# A nanobody against a bacterial UPF0033 domain

A proline, its ring closed back onto its own backbone, marks the point where a loop runs into a helix in the target, a bacterial UPF0033 domain-containing protein. Around it lie a tyrosine and a cysteine from the loop, and nonpolar and charged side chains from two helical stretches. The binder is a 124-residue nanobody. All structures and binding outcomes here come from computation, and none has been measured.

Target sequence: MADVKVDKSIDARGSYCPGPLMELIKSIKGAEVGSVIEVLSSDLGSAKDIPEWVAKVGHELVYNEKASDGEYWRIAVKKVK

Starting nanobody: QVQLVESGGGLVQAGDSLRLACAASGITSSIHVMGWFRQAPGKEREYIARILTFADLPYYADSVKGRYTISRDNAKNTAYLQMNSLKPEDTANYYCAANTRSYGEFTEENIDYWGQGTQVTVSS

Folding the sequences together gives this model.
């Protein structure tokens, strides 16, 4: 696995859809192009919605990994525009 | 306060298409989710689709995936449900629903606002 520098990590494991995606959108809006923002989410809906949103708007999905230490996902997105 | 009004229901034959509309009025800028439930006679109300208004991101229940498309016209505060390849088992009263708060699950117990319903009847 390539090591990716994450510029900001959002722990959204206490939130449910649409909360994690809303937090990601808010953070992406305020970030510089090239920033990598990670979201941690326990919600399966968010693990599906975030990649779909990234593809829709044209940002880069860096990784979407189910964690090995618990029931949650680590999802990283790079702002490209 | 939000009001939801459905339209577009009716009687169609199996294989036909039908488009439902849900027009929202009132304080609509607070709506995060709009969606559709349906209730066949003698059955519990079933969640079928929703759209996240801030991202125009749809979701579909397995029972309708591939046949139904949800969309939204932001300028008119209206959500649409395009129903294709209709089957007799799609016969139901269709309800628009909307939430202004985040609940996670779009479930009957968590709905802030309901429409009155529009009947869809699919004959064989």
């Amino acid at each position: 696995m390539a090591d990716v520098k994450v510029d900001k990590s959002i722990d959204a494991r206490g939130s449910y859809c649409p909360g994690p995606l809303m937090e990601l959108i808010k953070s992406i809006k305020g970030a510089e192009v090239g920033s990598v923002i990670e979201v941690l989410s326990s919600d399966l809906g968010s693990a599906k919605d975030i990649p779909e949103w990234v593809a829709k708007v044209g940002h880069e999905l860096v990784y979407n990994e189910k964690a090995s230490d618990g029931e949650y996902w680590r999802i990283a997105v790079k702002k490209v525009k | 306060q939000v009001q939801l009004v459905e339209s577009g229901g009716g009687l169609v034959q199996a294989g036909d298409s039908l488009r439902l509309a849900c027009a929202a009025s009132g304080i609509t800028s607070s709506i995060h989710v709009m969606g559709w439930f349906r209730q066949a006679p003698g059955k519990e109300r079933e969640y079928i689709a929703r759209i996240l208004t801030f991202a125009d991101l749809p979701y579909y229940a397995d029972s309708v995936k591939g046949r139904y498309t949800i969309s939204r016209d932001n300028a008119k505060n209206t959500a649409y449900l395009q129903m294709n390849s209709l089957k007799p088992e799609d016969t139901a009263n269709y309800y628009c629903a909307a939430n202004t708060r985040s609940y996670g699950e779009f479930t009957e117990e968590n709905i802030d606002y309901w429409g009155q319903g529009t009947q869809v009847t699919v004959s064989s």

Residues are numbered sequentially along each chain, without an antibody numbering scheme. Each round makes its replacements in the running best, initially the starting nanobody.

## Round 1: G104P

What happens when Gly104, in the binder's CDR3 loop, becomes proline? The variant is expected to be a weaker binder, and the start remains the running best.

Gly104 makes a backbone-to-backbone hydrogen bond with target Cys17, whereas the proline variant has no reliable placement on the target. Proline lacks an amide hydrogen and restricts the backbone, either of which could disturb this close approach.

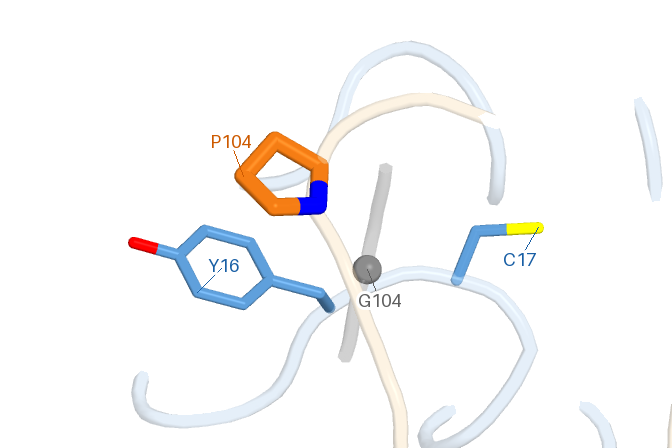
G104P near target Tyr16 and Cys17, with the old side chain gray, the new one orange and target residues blue. Only one of the repeated predictions is pictured each time, with dashes for its possible hydrogen bonds; the description keeps to bonds found in a majority of the models.

## Round 2: F54D

Can aspartate stand in for Phe54 in the binder's CDR2? A much weaker binder is expected, and the replacement is dropped.

Phe54 rests against target Pro18, Leu21, Met22 and Ile25, a nonpolar patch. With aspartate, the complex cannot be modelled with confidence. A short, charged side chain probably covers little of the patch and is costly to draw out of water.

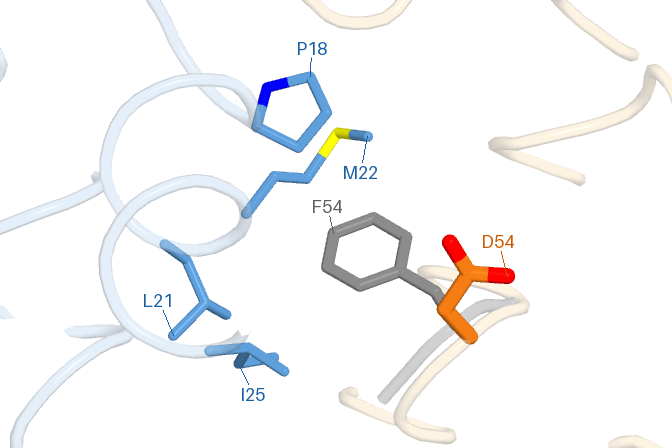
F54D laid onto the earlier design's pose, beside target Pro18, Leu21, Met22 and Ile25.

## Round 3: M34Q and F54I

How does the binder fare with isoleucine at 54 and glutamine for Met34 in CDR1? It is expected to be a far weaker binder, so neither replacement stays.

Met34 has no lasting contact with the target, while Phe54 covers the nonpolar patch. The variant's position is uncertain. Isoleucine may lack the ring's reach, or glutamine may unsettle the nanobody's core, and this pair cannot tell us which.

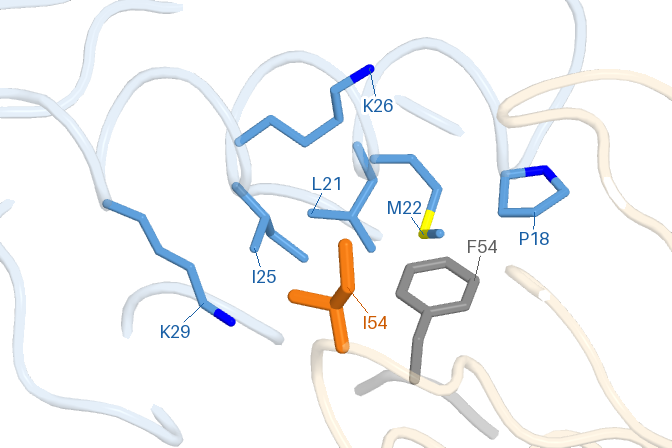
F54I with target Pro18, Leu21, Met22 and Ile25.

## Round 4: S102W and G104N

What follows from enlarging two CDR3 residues, Ser102 to tryptophan and Gly104 to asparagine? The expected result is a much weaker binder, and the running best stands.

Ser102 only grazes target Pro18, and Gly104 bonds to the Cys17 backbone. No dependable complex emerges after the change. The added bulk may crowd the target's loop, though neither replacement can be singled out.

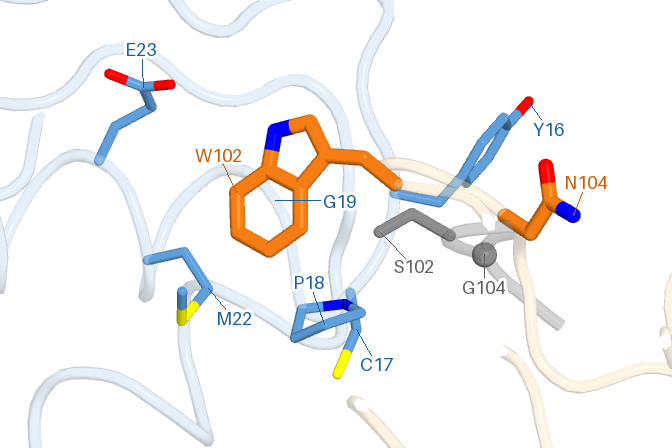
S102W and G104N near target Tyr16, Cys17, Pro18 and Gly19.

## Round 5: F54G and A55V

Suppose CDR2 loses the Phe54 side chain while neighbouring Ala55 grows to valine. Does binding change? The pair is expected to make a far weaker binder and is discarded.

Ala55 lightly brushes target Leu21, Ile25, Trp53 and Lys56, beside the patch that Phe54 covers. The variant finds no clear binding position. Glycine presumably leaves the patch bare, and valine may add a problem of its own.

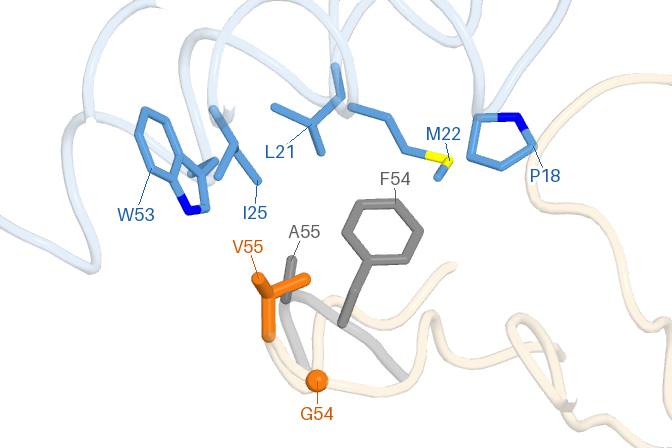
F54G and A55V laid onto the earlier design's pose, with target Pro18, Leu21, Met22, Ile25 and Trp53.

## Round 6: G104A

What does a single methyl group do at binder position 104? The variant is expected to be about as strong a binder as the running best, which keeps its place.

Ala104 loses the hydrogen bond and only skims target Tyr16 and Cys17. Meanwhile, binder Leu52 gains packing against Cys17 and Asp49, and Ala55 gains a backbone hydrogen bond to target Lys56. These gains may offset the loss, which suggests that the bond to Cys17 is not indispensable.

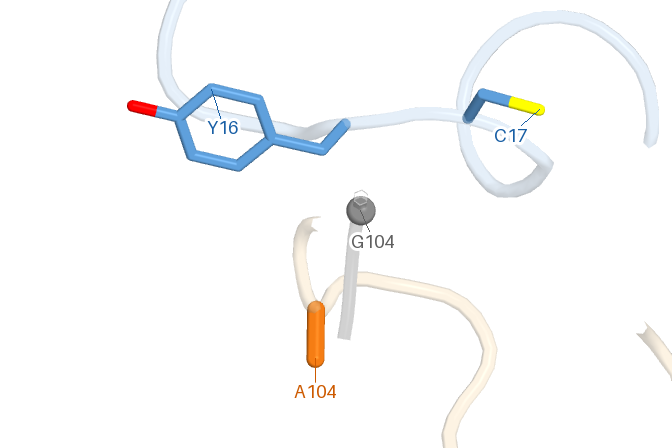
G104A beside target Tyr16 and Cys17.

## Round 7: L52I

Does it matter if Leu52 in CDR2 becomes its isomer, isoleucine? This variant is expected to be a much stronger binder, and it becomes the running best.

Both side chains sit against target Pro18, so the contacts do not explain the gain. Isoleucine branches closer to the backbone, which might steady the binder's strand or fit the proline ring more snugly.

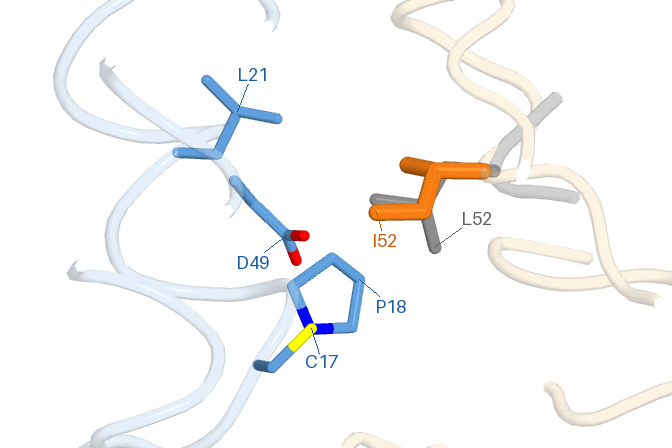
L52I among target Cys17, Pro18, Leu21 and Asp49.

## Round 8: A55M

With Ile52 in place, what does methionine do at binder position 55? A far weaker binder is expected, and alanine stays.

Ala55 makes only glancing contact with target Leu21, Ile25, Trp53 and Lys56. Methionine suits these mostly nonpolar neighbours chemically, yet the variant cannot be placed reliably. The likely inference is that light contact does not imply spare room.

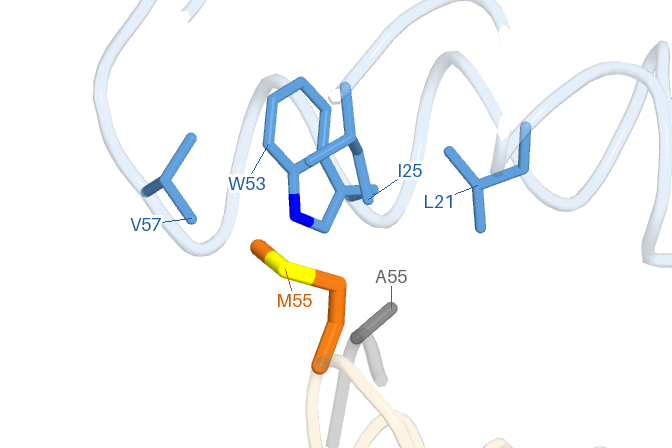
A55M laid onto the earlier design's pose, near target Leu21, Ile25, Trp53 and Val57.

## Round 9: I52L and A55V

What if binder position 52 returns to leucine while Ala55 becomes valine? The design is expected to be a much weaker binder, so Ile52 and Ala55 remain.

Ile52's contact with target Pro18 and Ala55's light touches give way to an uncertain arrangement. Undoing round 7 probably explains part of the drop. However, this variant differs from the start only by Val55, and the start has a defined interface, so crowding at 55 is again plausible.

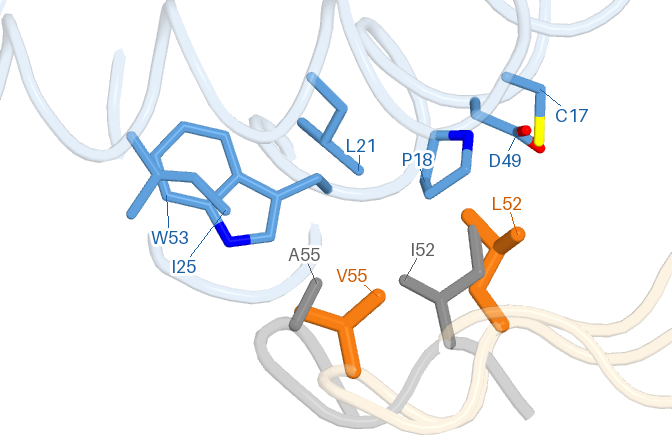
I52L and A55V with target Pro18, Leu21, Ile25 and Trp53.

## Round 10: R50K

Are arginine and lysine interchangeable at position 50 in CDR2? With lysine, the nanobody is expected to be a far weaker binder, and arginine is kept.

Arg50 forms a salt bridge with target Asp49, but Lys50 holds no steady contact. Binder Leu57 also loses its packing on Asp49, although binder Tyr59 gains a hydrogen bond to it. Charge alone seems insufficient: arginine's longer reach and flat, forked tip probably match the carboxylate better.

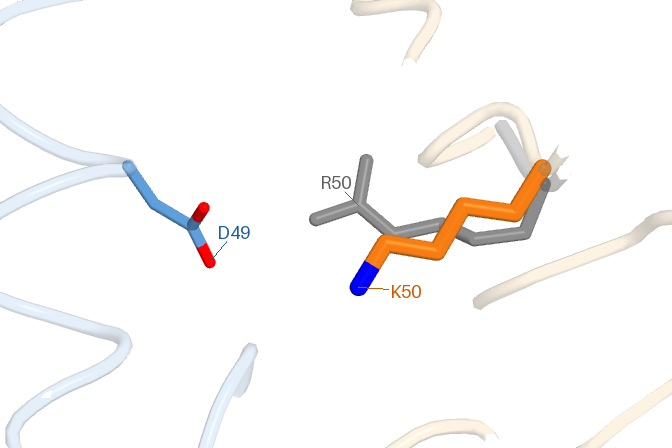
R50K beside target Asp49.

## Round 11: S102N and Y103R

How do asparagine at 102 and arginine at 103 affect CDR3? Together they are expected to give a stronger binder, which takes over as the running best.

Ser102 only brushes the target from Tyr16 to Gly19, whereas Asn102 settles against Pro18 and Gly19. Arg103, like the tyrosine before it, grazes Tyr16 and Cys17. The closer fit at 102 is a plausible cause, but the credit belongs to the pair.

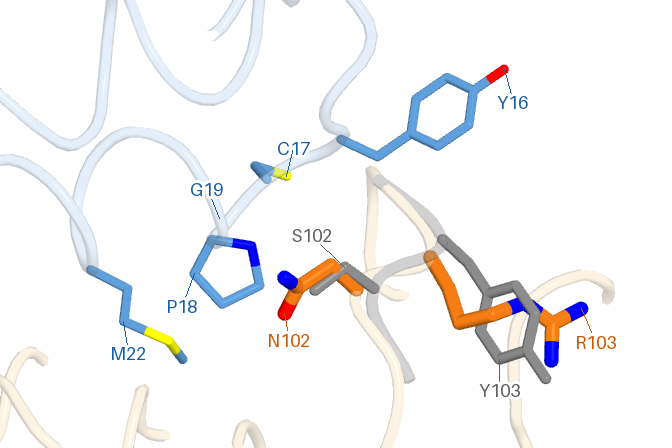
S102N and Y103R near target Tyr16, Cys17, Pro18 and Gly19.

## Round 12: F54L and L57E

What comes of leucine at 54 and glutamate at 57, both in CDR2? The expectation is a much weaker binder, and the running best is unchanged.

Phe54 covers the nonpolar patch, and Leu57 lies against target Asp49, Glu52 and Trp53. The variant has no trustworthy docking position. Glutamate would bring a negative charge beside two acids, and leucine offers less surface than phenylalanine, so either could contribute.

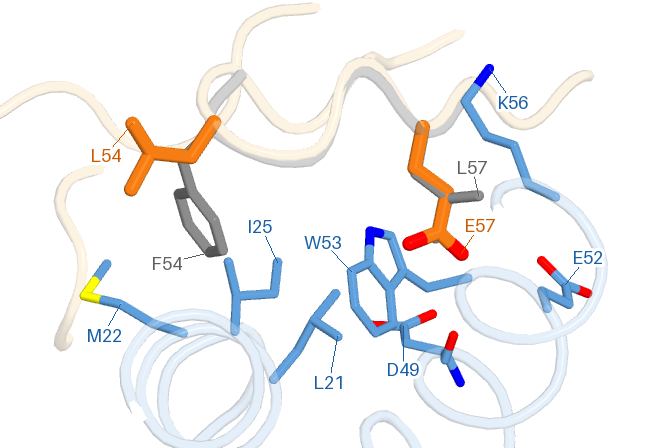
F54L and L57E laid onto the earlier design's pose, with target Leu21, Met22, Ile25, Asp49, Glu52 and Trp53.

## Round 13: I52Y and D56Y

How does CDR2 respond to tyrosines in place of Ile52 and Asp56? This design is expected to be a weaker binder and is not carried forward.

Tyr52 keeps the contact with target Pro18, extends to Leu21 and Asp49, and hydrogen bonds to Asp49. Binder Asp56, however, has a salt bridge and a backbone hydrogen bond with target Lys56, which Tyr56 merely grazes. Binder Leu57 gains packing on that lysine, while Asn102 loses target Gly19. The losses seem to outweigh the new contacts, though the two replacements are not separated.

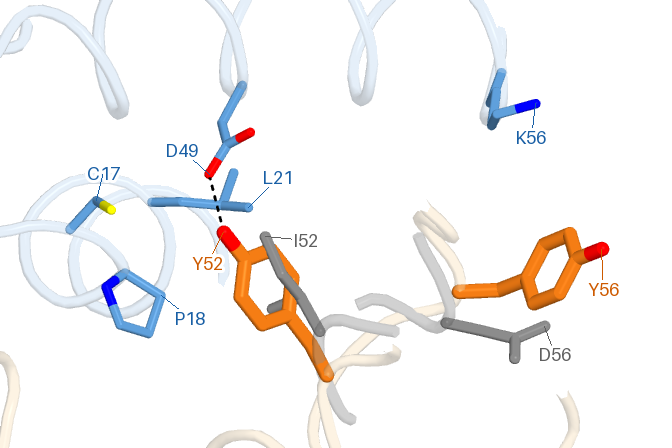
I52Y and D56Y with target Pro18, Leu21, Asp49 and Lys56.

## Round 14: L57Y

What about tyrosine alone at binder position 57? It is expected to make a far weaker binder, so leucine stays.

Leu57 fits against target Asp49, Glu52 and Trp53, but with tyrosine the model settles on no convincing complex. Although an aromatic ring could in principle pair with tryptophan, this one may be too long and rigid for the space.

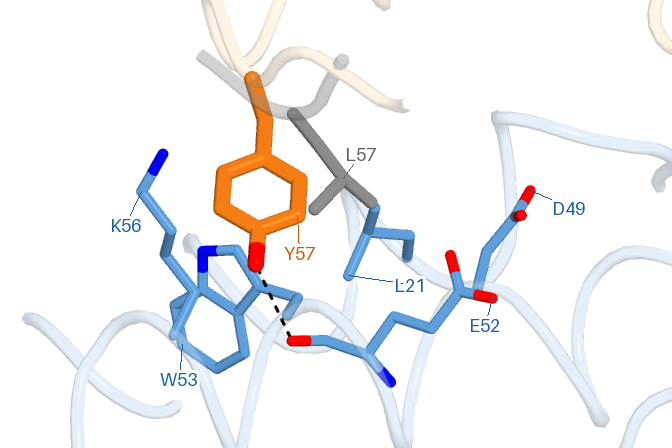
L57Y near target Asp49, Glu52, Trp53 and Lys56.

## Round 15: F54W and A55V

What happens when both CDR2 neighbours grow, Phe54 to tryptophan and Ala55 to valine? A much weaker binder is expected, and both replacements are set aside.

The original pair covers the nonpolar patch and brushes target Trp53, whereas the larger pair cannot be positioned with confidence. Overcrowding is plausible. Since every Val55 variant fares poorly, this round says little about tryptophan alone.

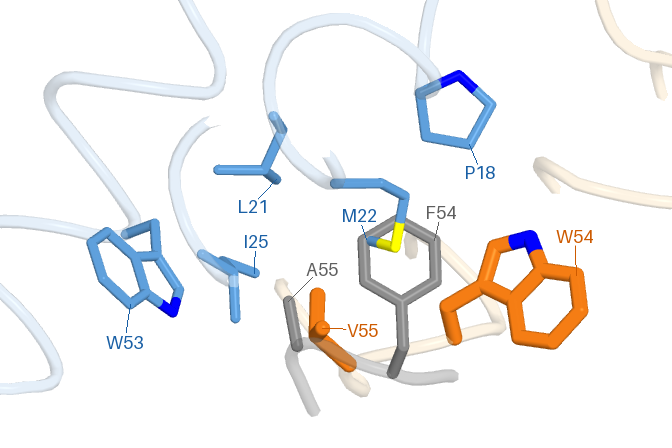
F54W and A55V with target Pro18, Leu21, Met22, Ile25 and Trp53.

## Round 16: N102S and G104S

How do serines at 102 and 104 serve CDR3? The variant is expected to be a far weaker binder, leaving Asn102 and Gly104 in place.

Packing on target Pro18 and Gly19 fades to light touches, and the backbone bond to Cys17 disappears. Binder Ala55 gains a backbone hydrogen bond to target Lys56, and Tyr59 packs against and hydrogen bonds to Asp49. Those gains apparently cannot make up for loosening both holds on the target's loop.

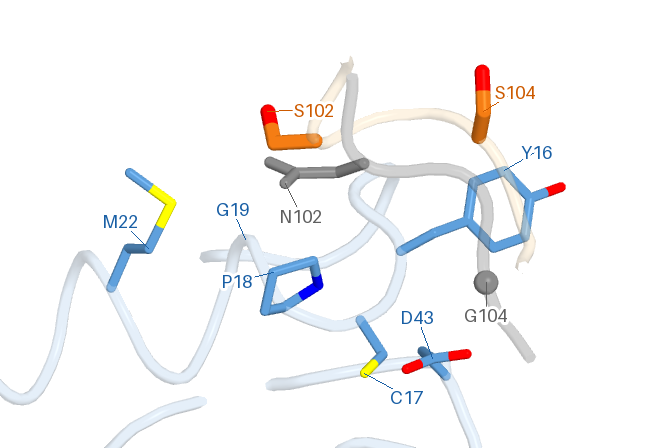
N102S and G104S near target Tyr16, Cys17, Pro18 and Gly19.

## Round 17: R50Y and R103L

What if two binder arginines change, Arg50 to tyrosine and Arg103 to leucine? The result is expected to be a much weaker binder, and both arginines are retained.

Arg50 pairs with target Asp49, while Arg103 just skims Tyr16 and Cys17. The variant's placement is unresolved. Losing the salt bridge is the likelier cause, given round 10, but Leu103 may contribute.

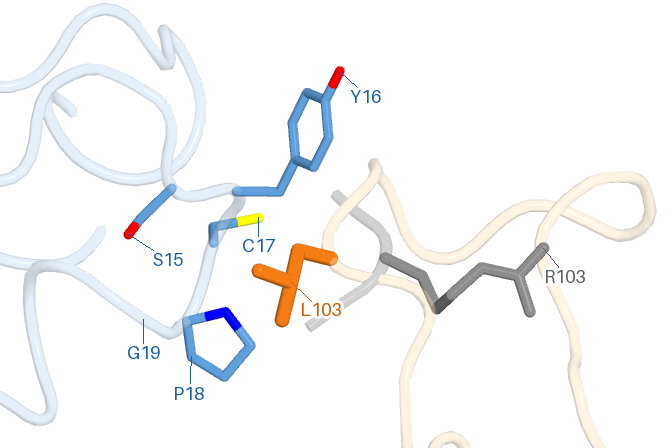
R103L laid onto the earlier design's pose, near target Tyr16, Cys17 and Pro18.

## What this target wants from a binder

The best design comes from round 11 and carries L52I, S102N and Y103R. It is expected to be a much stronger binder than the start, and its interface is modelled with confidence.

Final nanobody: QVQLVESGGGLVQAGDSLRLACAASGITSSIHVMGWFRQAPGKEREYIARIITFADLPYYADSVKGRYTISRDNAKNTAYLQMNSLKPEDTANYYCAANTRNRGEFTEENIDYWGQGTQVTVSS

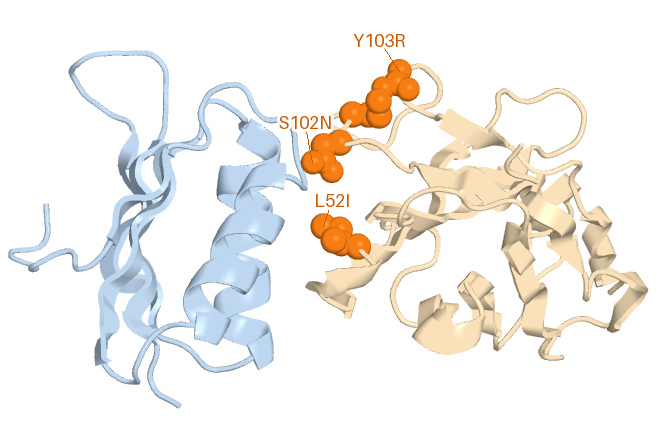
The whole final complex, with the target pale blue, the binder pale orange and side chains that differ from the start as orange spheres.

The predictions favor a binder that surrounds target Pro18, here with Val33, Ile52, Phe54 and Asn102, while binder His32 rests on target Met22. CDR2 carries most of the interface. It is best served by isoleucine at 52, phenylalanine at 54 across the nonpolar patch, a small alanine at 55, and leucine at 57 against target Trp53. Two charge pairs complete it: binder Arg50 with target Asp49, and binder Asp56 with target Lys56.

In CDR3, the predictions favor Asn102 together with Arg103, and glycine at 104 against the target's Cys17 backbone, although alanine is tolerated there in the starting design. They argue against lysine at 50, aspartate at 54, extra bulk at 55 or 57, and proline at 104. At this site, side-chain shape appears to matter as much as chemical class.